# Antibody variants against UPF0102 protein HMPREF9474_01904

An arginine projects from a helix of the target and meets both chains of an antibody Fv, with leucines further along the helix and charged loops on either side. The target is UPF0102 protein HMPREF9474_01904 from Eubacteriales, or possibly one domain of it. All structures and binding effects described here are computed, and none is measured.

Target sequence: MRRSKNKKNNRETGSRHELQAAAFLTDRGYVILEKNYRCRTGEIDLIAKDGGYLVFVEVKFRSSKGSGDPAEAVDAKKKSRIAGAARYYLLTRGYGEETPCRFDVVAVLEDEVRLIQDAFWL

Starting antibody: VH: QVQLVQSGAEVKKPGASVKVSCKGSGYNFAKSSHHWVRQAPGQRLEWIGEIFFRLGYIKYNQKFKGRVTLTVDISASTAYMELSSLRSEDTAVYYCARLYSNGDGPYLDIWGQGTLVTVSS VL: DVVMTQSPLSLPVTPGEPASISCRSSQSLLDDEGNTALNWYLQKPGQSPQLLIYGVSNRASGVPDRFSGSGSGTDFTLKISRVEAEDVGVYYCMQISEDSSTFGQGTKVEIK

In silico complex, binder last:
Amino acid sequence: MRRSKNKKNNRETGSRHELQAAAFLTDRGYVILEKNYRCRTGEIDLIAKDGGYLVFVEVKFRSSKGSGDPAEAVDAKKKSRIAGAARYYLLTRGYGEETPCRFDVVAVLEDEVRLIQDAFWL
Amino acid sequence: QVQLVQSGAEVKKPGASVKVSCKGSGYNFAKSSHHWVRQAPGQRLEWIGEIFFRLGYIKYNQKFKGRVTLTVDISASTAYMELSSLRSEDTAVYYCARLYSNGDGPYLDIWGQGTLVTVSS
Amino acid sequence: DVVMTQSPLSLPVTPGEPASISCRSSQSLLDDEGNTALNWYLQKPGQSPQLLIYGVSNRASGVPDRFSGSGSGTDFTLKISRVEAEDVGVYYCMQISEDSSTFGQGTKVEIK
């Protein structure tokens, strides 16, 4: 029972940070389209619109500065999963070749939230 | 006018490699996904793989297991398919095609003219 | 891998009569968002494949209304209400999924 509660609390902690990121982005004029988008080839934490851009957002959380800057580069395996999910989203939602896309990072360090637009290239 | 133009026919010996080119025009090449499909004589269409350059996405049919490489040259608006360790069973017409997507799902809307690759001793 | 199975593999037809081609997938093509990327192609003799139907039932631009597609899940059908001479060739169904694309074996339509 207590291990089950601890697992639930960890899941809710991750959801809380994604909700923080979504609220932060909404305050900056983003329109959130999806939260925790998943498919067989990958997953994306948030998908949003920012003006004319379709934006795929990675939410990174650190509990302390000792583990490095949350804005550090997304590793190659994570980029591959983001690419697979972004591909499927574009194809199934009918976004054409003219739809501009961008990959952003929302970095959460304790209660500080930072947006890095156009944070990486796939 | 959207168009895909492929390189000419090739004759290869077993064990060699072949690189087929596919030049796109009339659309935003860099933002499109391109597929490769082959057809051996008298056989069905067979999917080889996909490259979606703007996302860094590449997927291969497992049948070709390390023998196929898909690349693009954005400055030349050209996709390439390289097949190595050729066998006589690889004799086929090789097609490239553009993936188009709308609200009713993705499909291959424009196809190249095909490139015959013949593998014989 | 998703296996696509067509029947019949050979379909001799009399001009003016209907034709029907079945395509069955080894697993449902309906995704979690309610989409089905099941497409039909015609390859006329000596030509590249040409799109006929996309998304199960939508005719591509310039495709006559005698062509129609239907189905769901694992079972799909292409119908030609009245076959004409220019309809000869090989018809393929194709699926595009999250991690693969697969063609059926083809159905050769000939005038008898």
């Amino acid at each position: 029972m207590r291990r089950s509660k601890n697992k639930k609390n960890n899941r809710e902690t991750g959801s809380r940070h994604e909700l923080q990121a979504a609220a932060f982005l909404t305050d900056r004029g983003y329109v959130i389209l999806e939260k925790n988008y998943r498919c067989r080839t990958g997953e994306i934490d948030l998908i949003a619109k920012d003006g004319g851009y379709l934006v795929f957002v990675e939410v990174k959380f650190r509990s302390s500065k000792g583990s490095g800057d949350p804005a550090e580069a997304v590793d190659a395996k994570k980029k591959s999963r983001i690419a697979g999910a972004a591909r499927y989203y574009l194809l199934t939602r009918g976004y054409g070749e003219e739809t501009p896309c961008r990959f952003d990072v929302v970095a959460v360090l304790e209660d500080e939230v930072r947006l890095i637009q156009d944070a990486f290239w796939l | 006018q959207v168009q895909l133009v492929q390189s000419g026919a090739e004759v290869k010996k077993p064990g060699a490699s072949v690189k087929v080119s596919c030049k796109g025009s009339g659309y935003n090449f860099a933002k499109s996904s391109h597929h490769w499909v082959r057809q051996a004589p008298g056989q069905r269409l067979e999917w080889i793989g996909e490259i979606f350059f703007r996302l860094g996405y590449i997927k291969y049919n497992q049948k070709f297991k390390g023998r196929v490489t898909l690349t693009v040259d954005i400055s030349a608006s050209t996709a390439y398919m390289e097949l190595s360790s050729l066998r006589s069973e690889d004799t086929a017409v090789y097609y490239c095609a553009r993936l188009y997507s709308n609200g009713d799902g993705p499909y291959l809307d424009i196809w190249g003219q095909g490139t015959l690759v013949t593998v014989s001793s | 891998d998703v296996v696509m199975t067509q029947s019949p593999l050979s379909l001799p037809v009399t001009p003016g009569e209907p034709a029907s081609i079945s395509c069955r997938s080894s697993q449902s093509l309906l995704d979690d968002e309610g989409n089905t990327a099941l497409n039909w192609y015609l390859q006329k003799p000596g030509q590249s494949p040409q799109l006929l139907i996309y998304g199960v039932s939508n005719r591509a631009s310039g495709v006559p209304d005698r062509f129609s597609g239907s189905g769901s899940g694992t079972d799909f059908t292409l119908k030609i209400s009245r076959v004409e001479a220019e309809d000869v060739g090989v018809y393929y169904c194709m699926q595009i999924s999250e991690d693969s694309s697969t063609f059926g074996q083809g159905t050769k339509v000939e005038i008898k």

The prefixes H: and L: mark the binder's heavy and light chains, and residues without a prefix belong to the target. Numbering runs sequentially along each chain and follows no antibody scheme.

At the start, H:E50, H:F52, H:L55 and H:Y57 surround that arginine, R87, which also hydrogen-bonds to the backbone of CDR-L3. CDR-H3 covers L91, CDR-H1 meets E97, and acidic light-chain residues face R40 and R93. Each candidate is made from the running best and compared with it, beginning with this antibody.

1. Checked in silico, H:Y57→L looks like a severe downgrade. The tyrosine, in CDR-H2, lies against G84 and R87, whereas the leucine variant cannot be placed reliably on the target. A broad ring plausibly covers the small glycine and the flat end of the arginine better than a shorter, branched side chain does. The tyrosine stays.

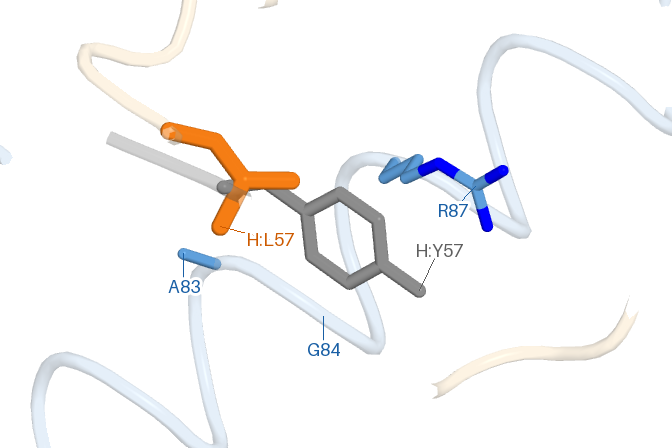
H:Y57→L beside A83, G84 and R87, with the old side chain gray, the new one orange and target residues blue. Here and below, any dashes link polar atoms that lie close in one sampled model; the text counts only contacts that most of the models share.

2. The binder is altered by H:E50→D, and its predicted grip is greatly loosened. The glutamate in CDR-H2 rests against R87 and forms a salt bridge with it; with aspartate, no trustworthy complex emerges. Aspartate keeps the charge but is one methylene shorter, which suggests that the pairing depends on reach. The change is dropped.

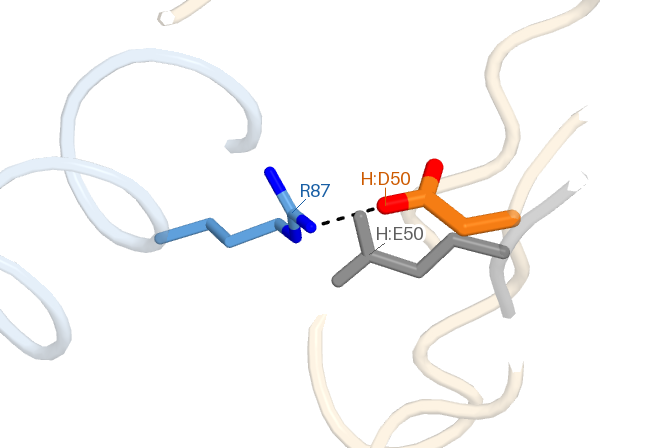
H:E50→D with target residue R87.

3. There is reason to expect that H:S32→D with H:P106→S makes binding much weaker. In the running best, H:S32 hydrogen-bonds to E97 and H:P106 touches L91, while the candidate's binding mode is uncertain. An acid beside E97 may be repelled, and serine is a poor partner for leucine, but the effects cannot be separated. Neither change is kept.

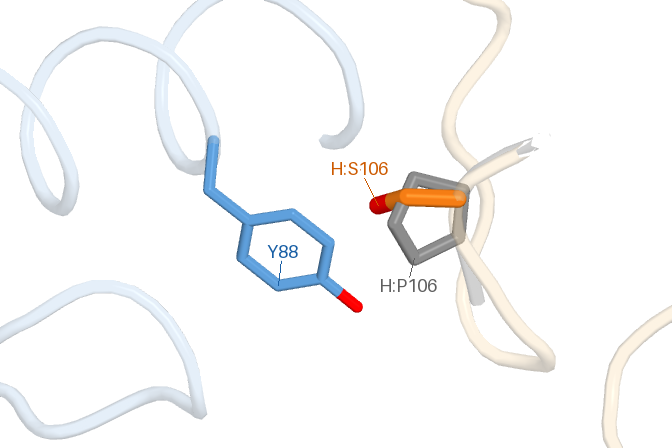
H:P106→S near Y88, with the old binder laid onto the new pose.

4. As a result of H:K31→R, predicted affinity is gained. The lysine in CDR-H1 only leans on E97. Arginine keeps that contact, hydrogen-bonds to the E97 backbone and reaches P100, so its broad guanidinium group appears to suit this loop. Elsewhere, the hydrogen bonds from H:S32 to E97 and from L:N35 to T92 lapse, while L:D31 settles against Y88. This candidate becomes the running best.

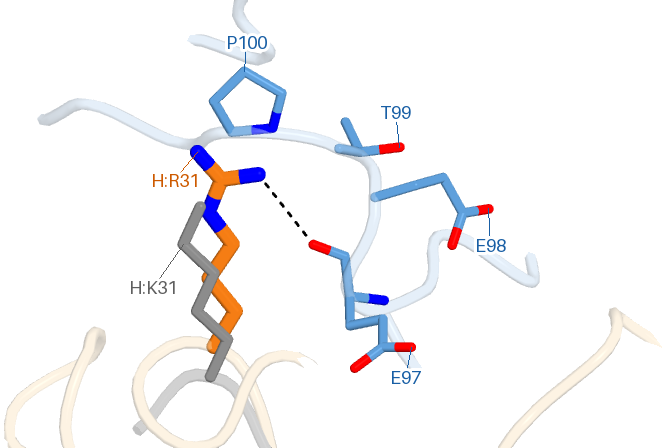
H:K31→R beside E97, E98, T99 and P100.

5. In silico, H:R31→S together with L:E98→F looks like a downgrade. Serine still bonds to the E97 backbone but gives up P100. In CDR-L3, L:E98 lies against C39, R40 and Y88, bonds to the R40 backbone, and holds R87 through its own backbone. Phenylalanine retains only contact with R40, and neighboring L:S97 also lets go of R87. Either change could be responsible, and both are set aside.

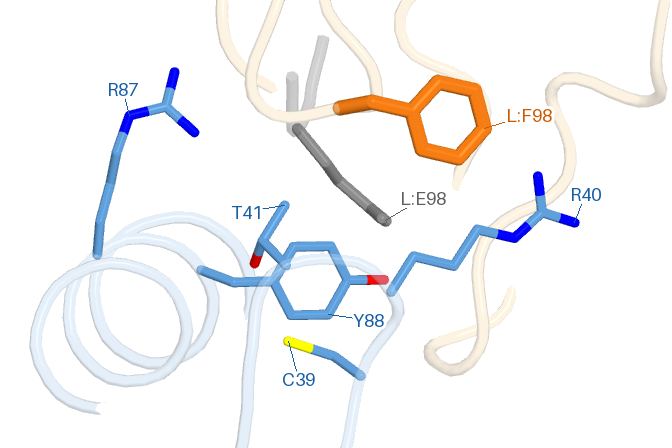
L:E98→F among C39, R40, T41, R87 and Y88.

6. The binder is altered by L:E33→D and L:S97→D. Its modelled hold on the target is thereby loosened sharply. Beforehand, L:E33 in CDR-L1 bonds to T92 and pairs with R93, and the L:S97 backbone bonds to R87. The new complex is too uncertain to interpret. An added charge might disturb CDR-L3, or the shorter acid might fit CDR-L1 poorly. The running best stands.

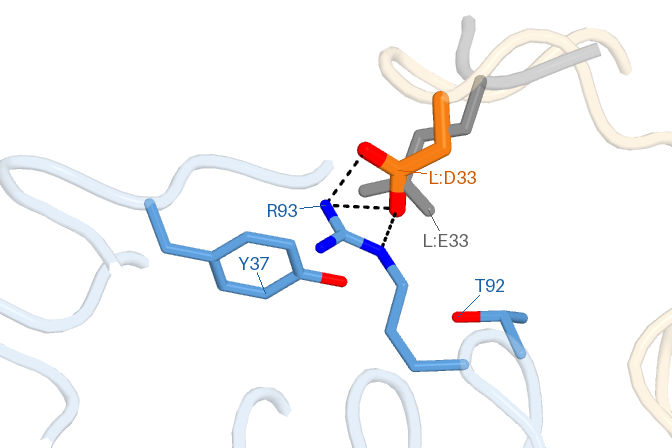
L:E33→D near Y37, T92 and R93.

7. H:F53→H is expected to make binding neither stronger nor weaker. This CDR-H2 phenylalanine only grazes L122, and histidine finds no lasting partner. A position at the rim plausibly has little to gain or lose from a more polar ring. The change is not carried forward.

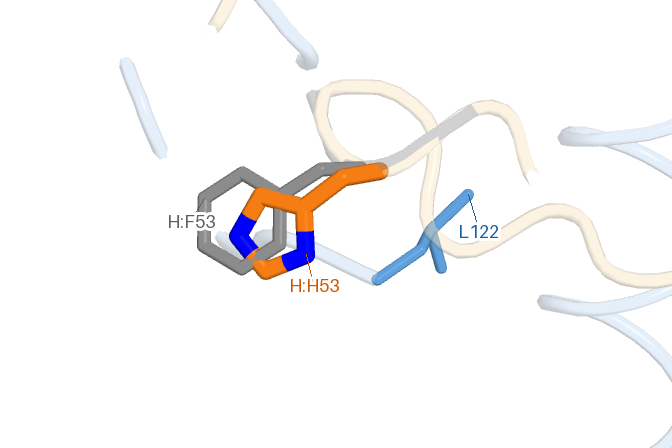
H:F53→H with target residue L122.

8. As a result of L:E98→H, computed affinity is lost. Histidine touches R40 and hydrogen-bonds to it, but lacks the glutamate's contacts with C39 and Y88 and its backbone bond to R87. As with phenylalanine, a rigid ring seems to fit poorly between the R40 loop and the helix. The glutamate remains.

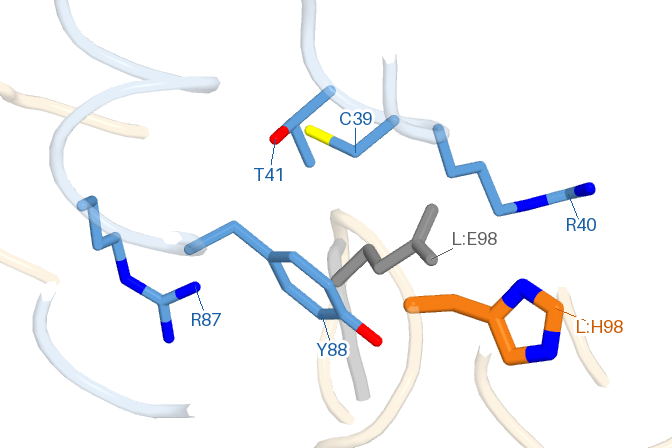
L:E98→H among C39, R40, T41, R87 and Y88.

9. Checked computationally, H:R54→I looks like a step down. The arginine extends from CDR-H2 to hydrogen-bond with the backbone of T99 and C101, whereas isoleucine rests against W121. That hydrophobic contact apparently does not replace what a long, polar side chain offers here. The arginine is retained.

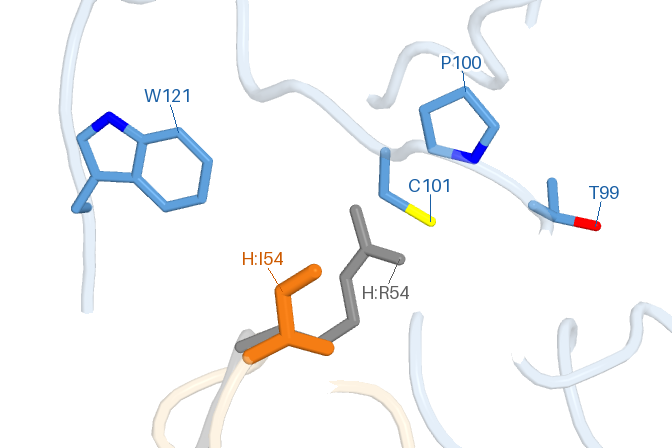
H:R54→I near T99, P100, C101 and W121.

10. The binder is altered by L:E98→I, and its predicted grip stays about as it was. Isoleucine loses the hydrogen bond to R40, but still touches C39, R40 and Y88, adds T41, and preserves the backbone bond to R87. CDR-L1 makes new close contacts with Y88 and T92, while L:D31 loses its bond to Y88 and H:S101 leaves L91. Set beside histidine, this suggests that fit matters more than charge at L:98. The running best is unchanged.

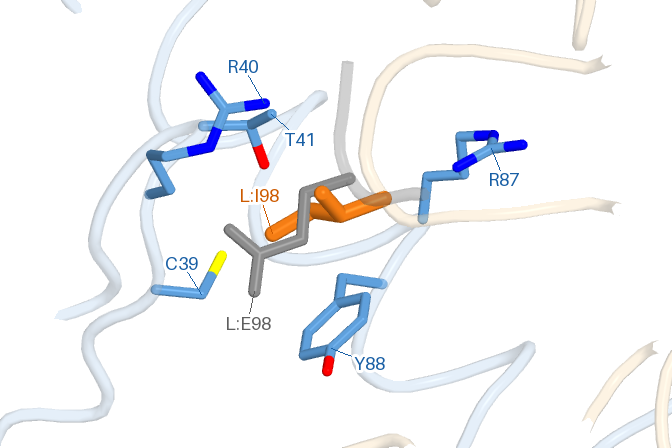
L:E98→I among C39, R40, T41, R87 and Y88.

11. There is reason to expect that H:F53→Y with H:P106→I makes binding stronger. The tyrosine has no stable contact with the target. Isoleucine, in CDR-H3, meets L91 as proline did, and L:E33 loses its bond to T92. A larger aliphatic side chain may cover the leucine better, but neither change is tested alone, so the credit belongs to the pair. Both enter the running best.

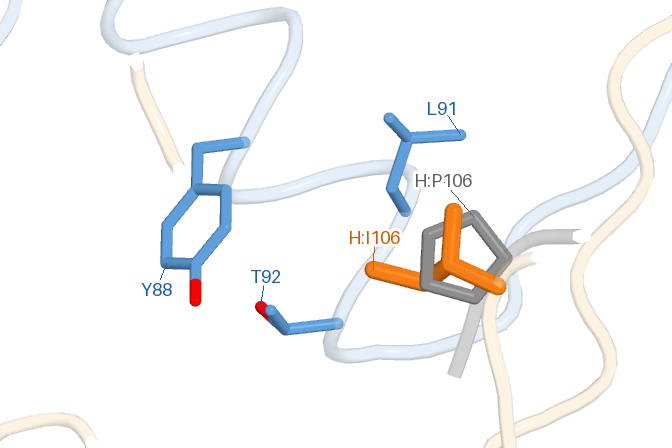
H:P106→I beside Y88, L91 and T92.

12. When H:R54→I is made in this new background, predicted affinity is lost. Here the arginine simply lies against C101, and isoleucine makes no persistent contact, although H:S32 regains its bond to E97. The repeated loss suggests that the arginine's reach matters, beyond any particular hydrogen bond. The change is again discarded.

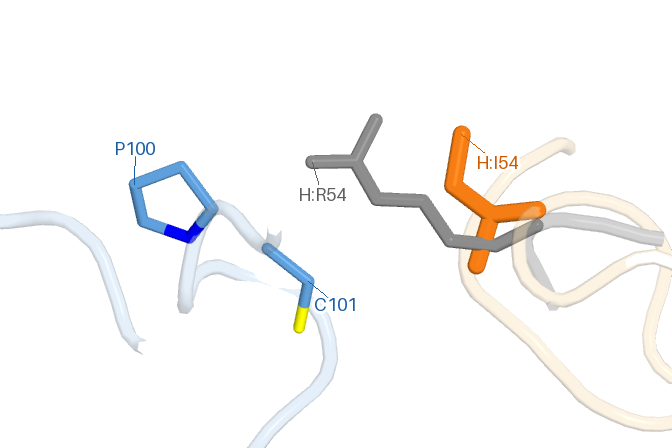
H:R54→I near P100 and C101.

13. Checked in silico, H:S101→Y looks like an upgrade. The serine in CDR-H3 touches L91 and bonds to its backbone. Tyrosine gives up that bond but spreads across L90, L91, G96 and E97, and this wider cover of the helix end and following loop probably explains the gain. Nearby, H:F52 gains contact with L91, and H:S32 and H:R54 bond to E97, while H:N28 leaves E97 and H:R31 leaves P100. The candidate becomes the running best.

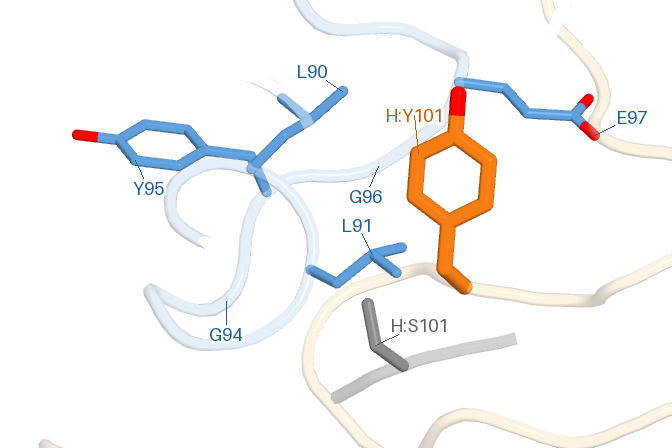
H:S101→Y with L90, L91, G94, Y95, G96 and E97.

14. The binder is altered by H:G56→I. Its computed grip is left much the same. The glycine in CDR-H2 only brushes A83 and L122, while isoleucine nestles against A83, F103, F120, W121 and L122. Other contacts also form, but H:R54 loses its bond to E97 and L:D32 its salt bridge with R93. The gains and losses may cancel, although the contacts alone do not explain the result. The glycine stays.

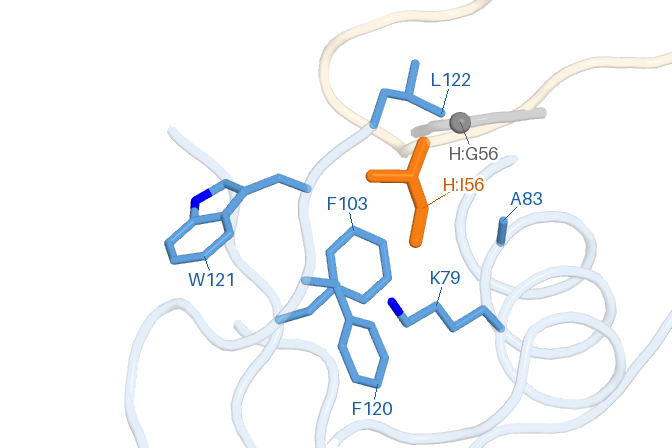
H:G56→I with K79, A83, F103, F120, W121 and L122.

15. H:Y101→K combined with L:E98→A can be expected to make binding far weaker. Lysine keeps L91 and bonds to the backbone of R93 and Y95, but abandons L90, G96 and E97. Alanine keeps Y88 and the backbone bond to R87, but loses R40. Each change uncovers part of the target, and their shares of the loss are unknown. Neither is adopted.

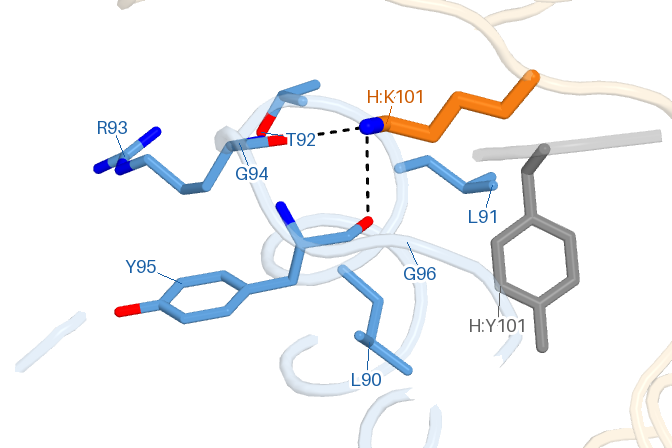
H:Y101→K beside the target stretch from L90 to G96.

16. As a result of H:E50→Q, much of the predicted affinity is lost. Glutamine has about the length of glutamate but cannot form its salt bridge with R87, and the candidate has no dependable placement. Together with the aspartate result, this implies that the position needs both charge and reach. The glutamate is kept.

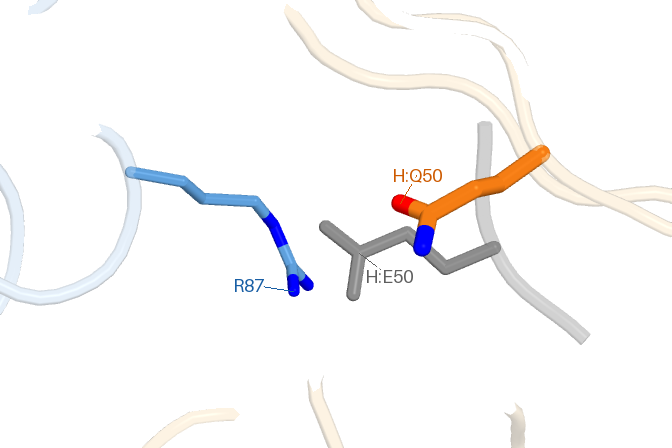
H:E50→Q with target residue R87.

17. Checked in silico, L:E33→K looks like a wash. The glutamate touches R93 and forms a salt bridge with it; lysine keeps the contact but brings like charges together. Meanwhile H:N102 gains G96 and E97, as H:F52 leaves L91 and H:R54 loses its bond to E97. The contacts do not readily explain this tolerance, though water may screen the charges. The change is not taken up.

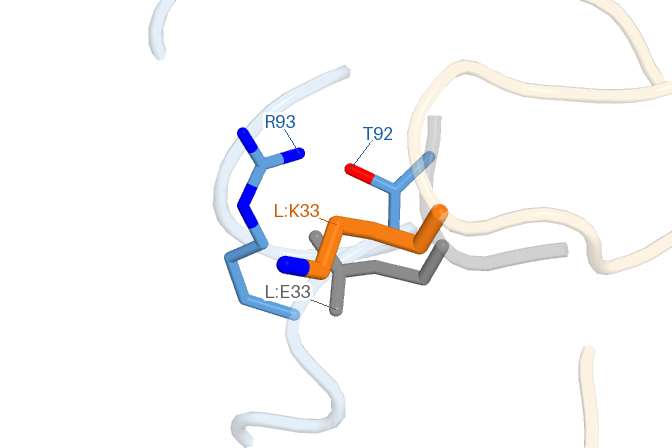
L:E33→K beside T92 and R93.

The best design overall is candidate 13, which carries H:K31→R, H:F53→Y, H:S101→Y and H:P106→I. It is predicted to bind far better than the starting antibody, and its interface is modelled with confidence.

Final antibody: VH: QVQLVQSGAEVKKPGASVKVSCKGSGYNFARSSHHWVRQAPGQRLEWIGEIFYRLGYIKYNQKFKGRVTLTVDISASTAYMELSSLRSEDTAVYYCARLYYNGDGIYLDIWGQGTLVTVSS VL: DVVMTQSPLSLPVTPGEPASISCRSSQSLLDDEGNTALNWYLQKPGQSPQLLIYGVSNRASGVPDRFSGSGSGTDFTLKISRVEAEDVGVYYCMQISEDSSTFGQGTKVEIK

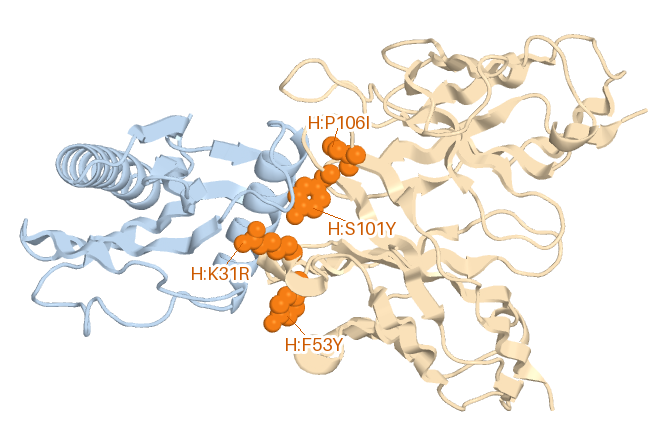
The whole final complex, with the target pale blue, the binder pale orange and side chains that differ from the start as orange spheres.

The predictions favor a binder that encloses R87, with glutamate at H:50, an aromatic ring at H:57, H:F52 and H:L55 alongside, and the CDR-L3 backbone within hydrogen-bonding distance. Around L90 and L91 they favor broad, largely nonpolar cover from tyrosine at H:101 and isoleucine at H:106, the latter tested only together with H:Y53. Along the target backbone from E97 to C101, they prefer long hydrogen-bond donors, namely arginines at H:31 and H:54. At L:98, glutamate and isoleucine serve about equally, each spanning R40 and Y88.

The predictions argue against shortening or neutralizing H:E50, replacing H:Y57 or H:R54 with a branched aliphatic residue, and placing a ring at L:98. The single changes tried at H:53, H:56 and L:33 make little difference, so neither a larger contact surface nor a salt bridge is enough by itself to predict tighter binding.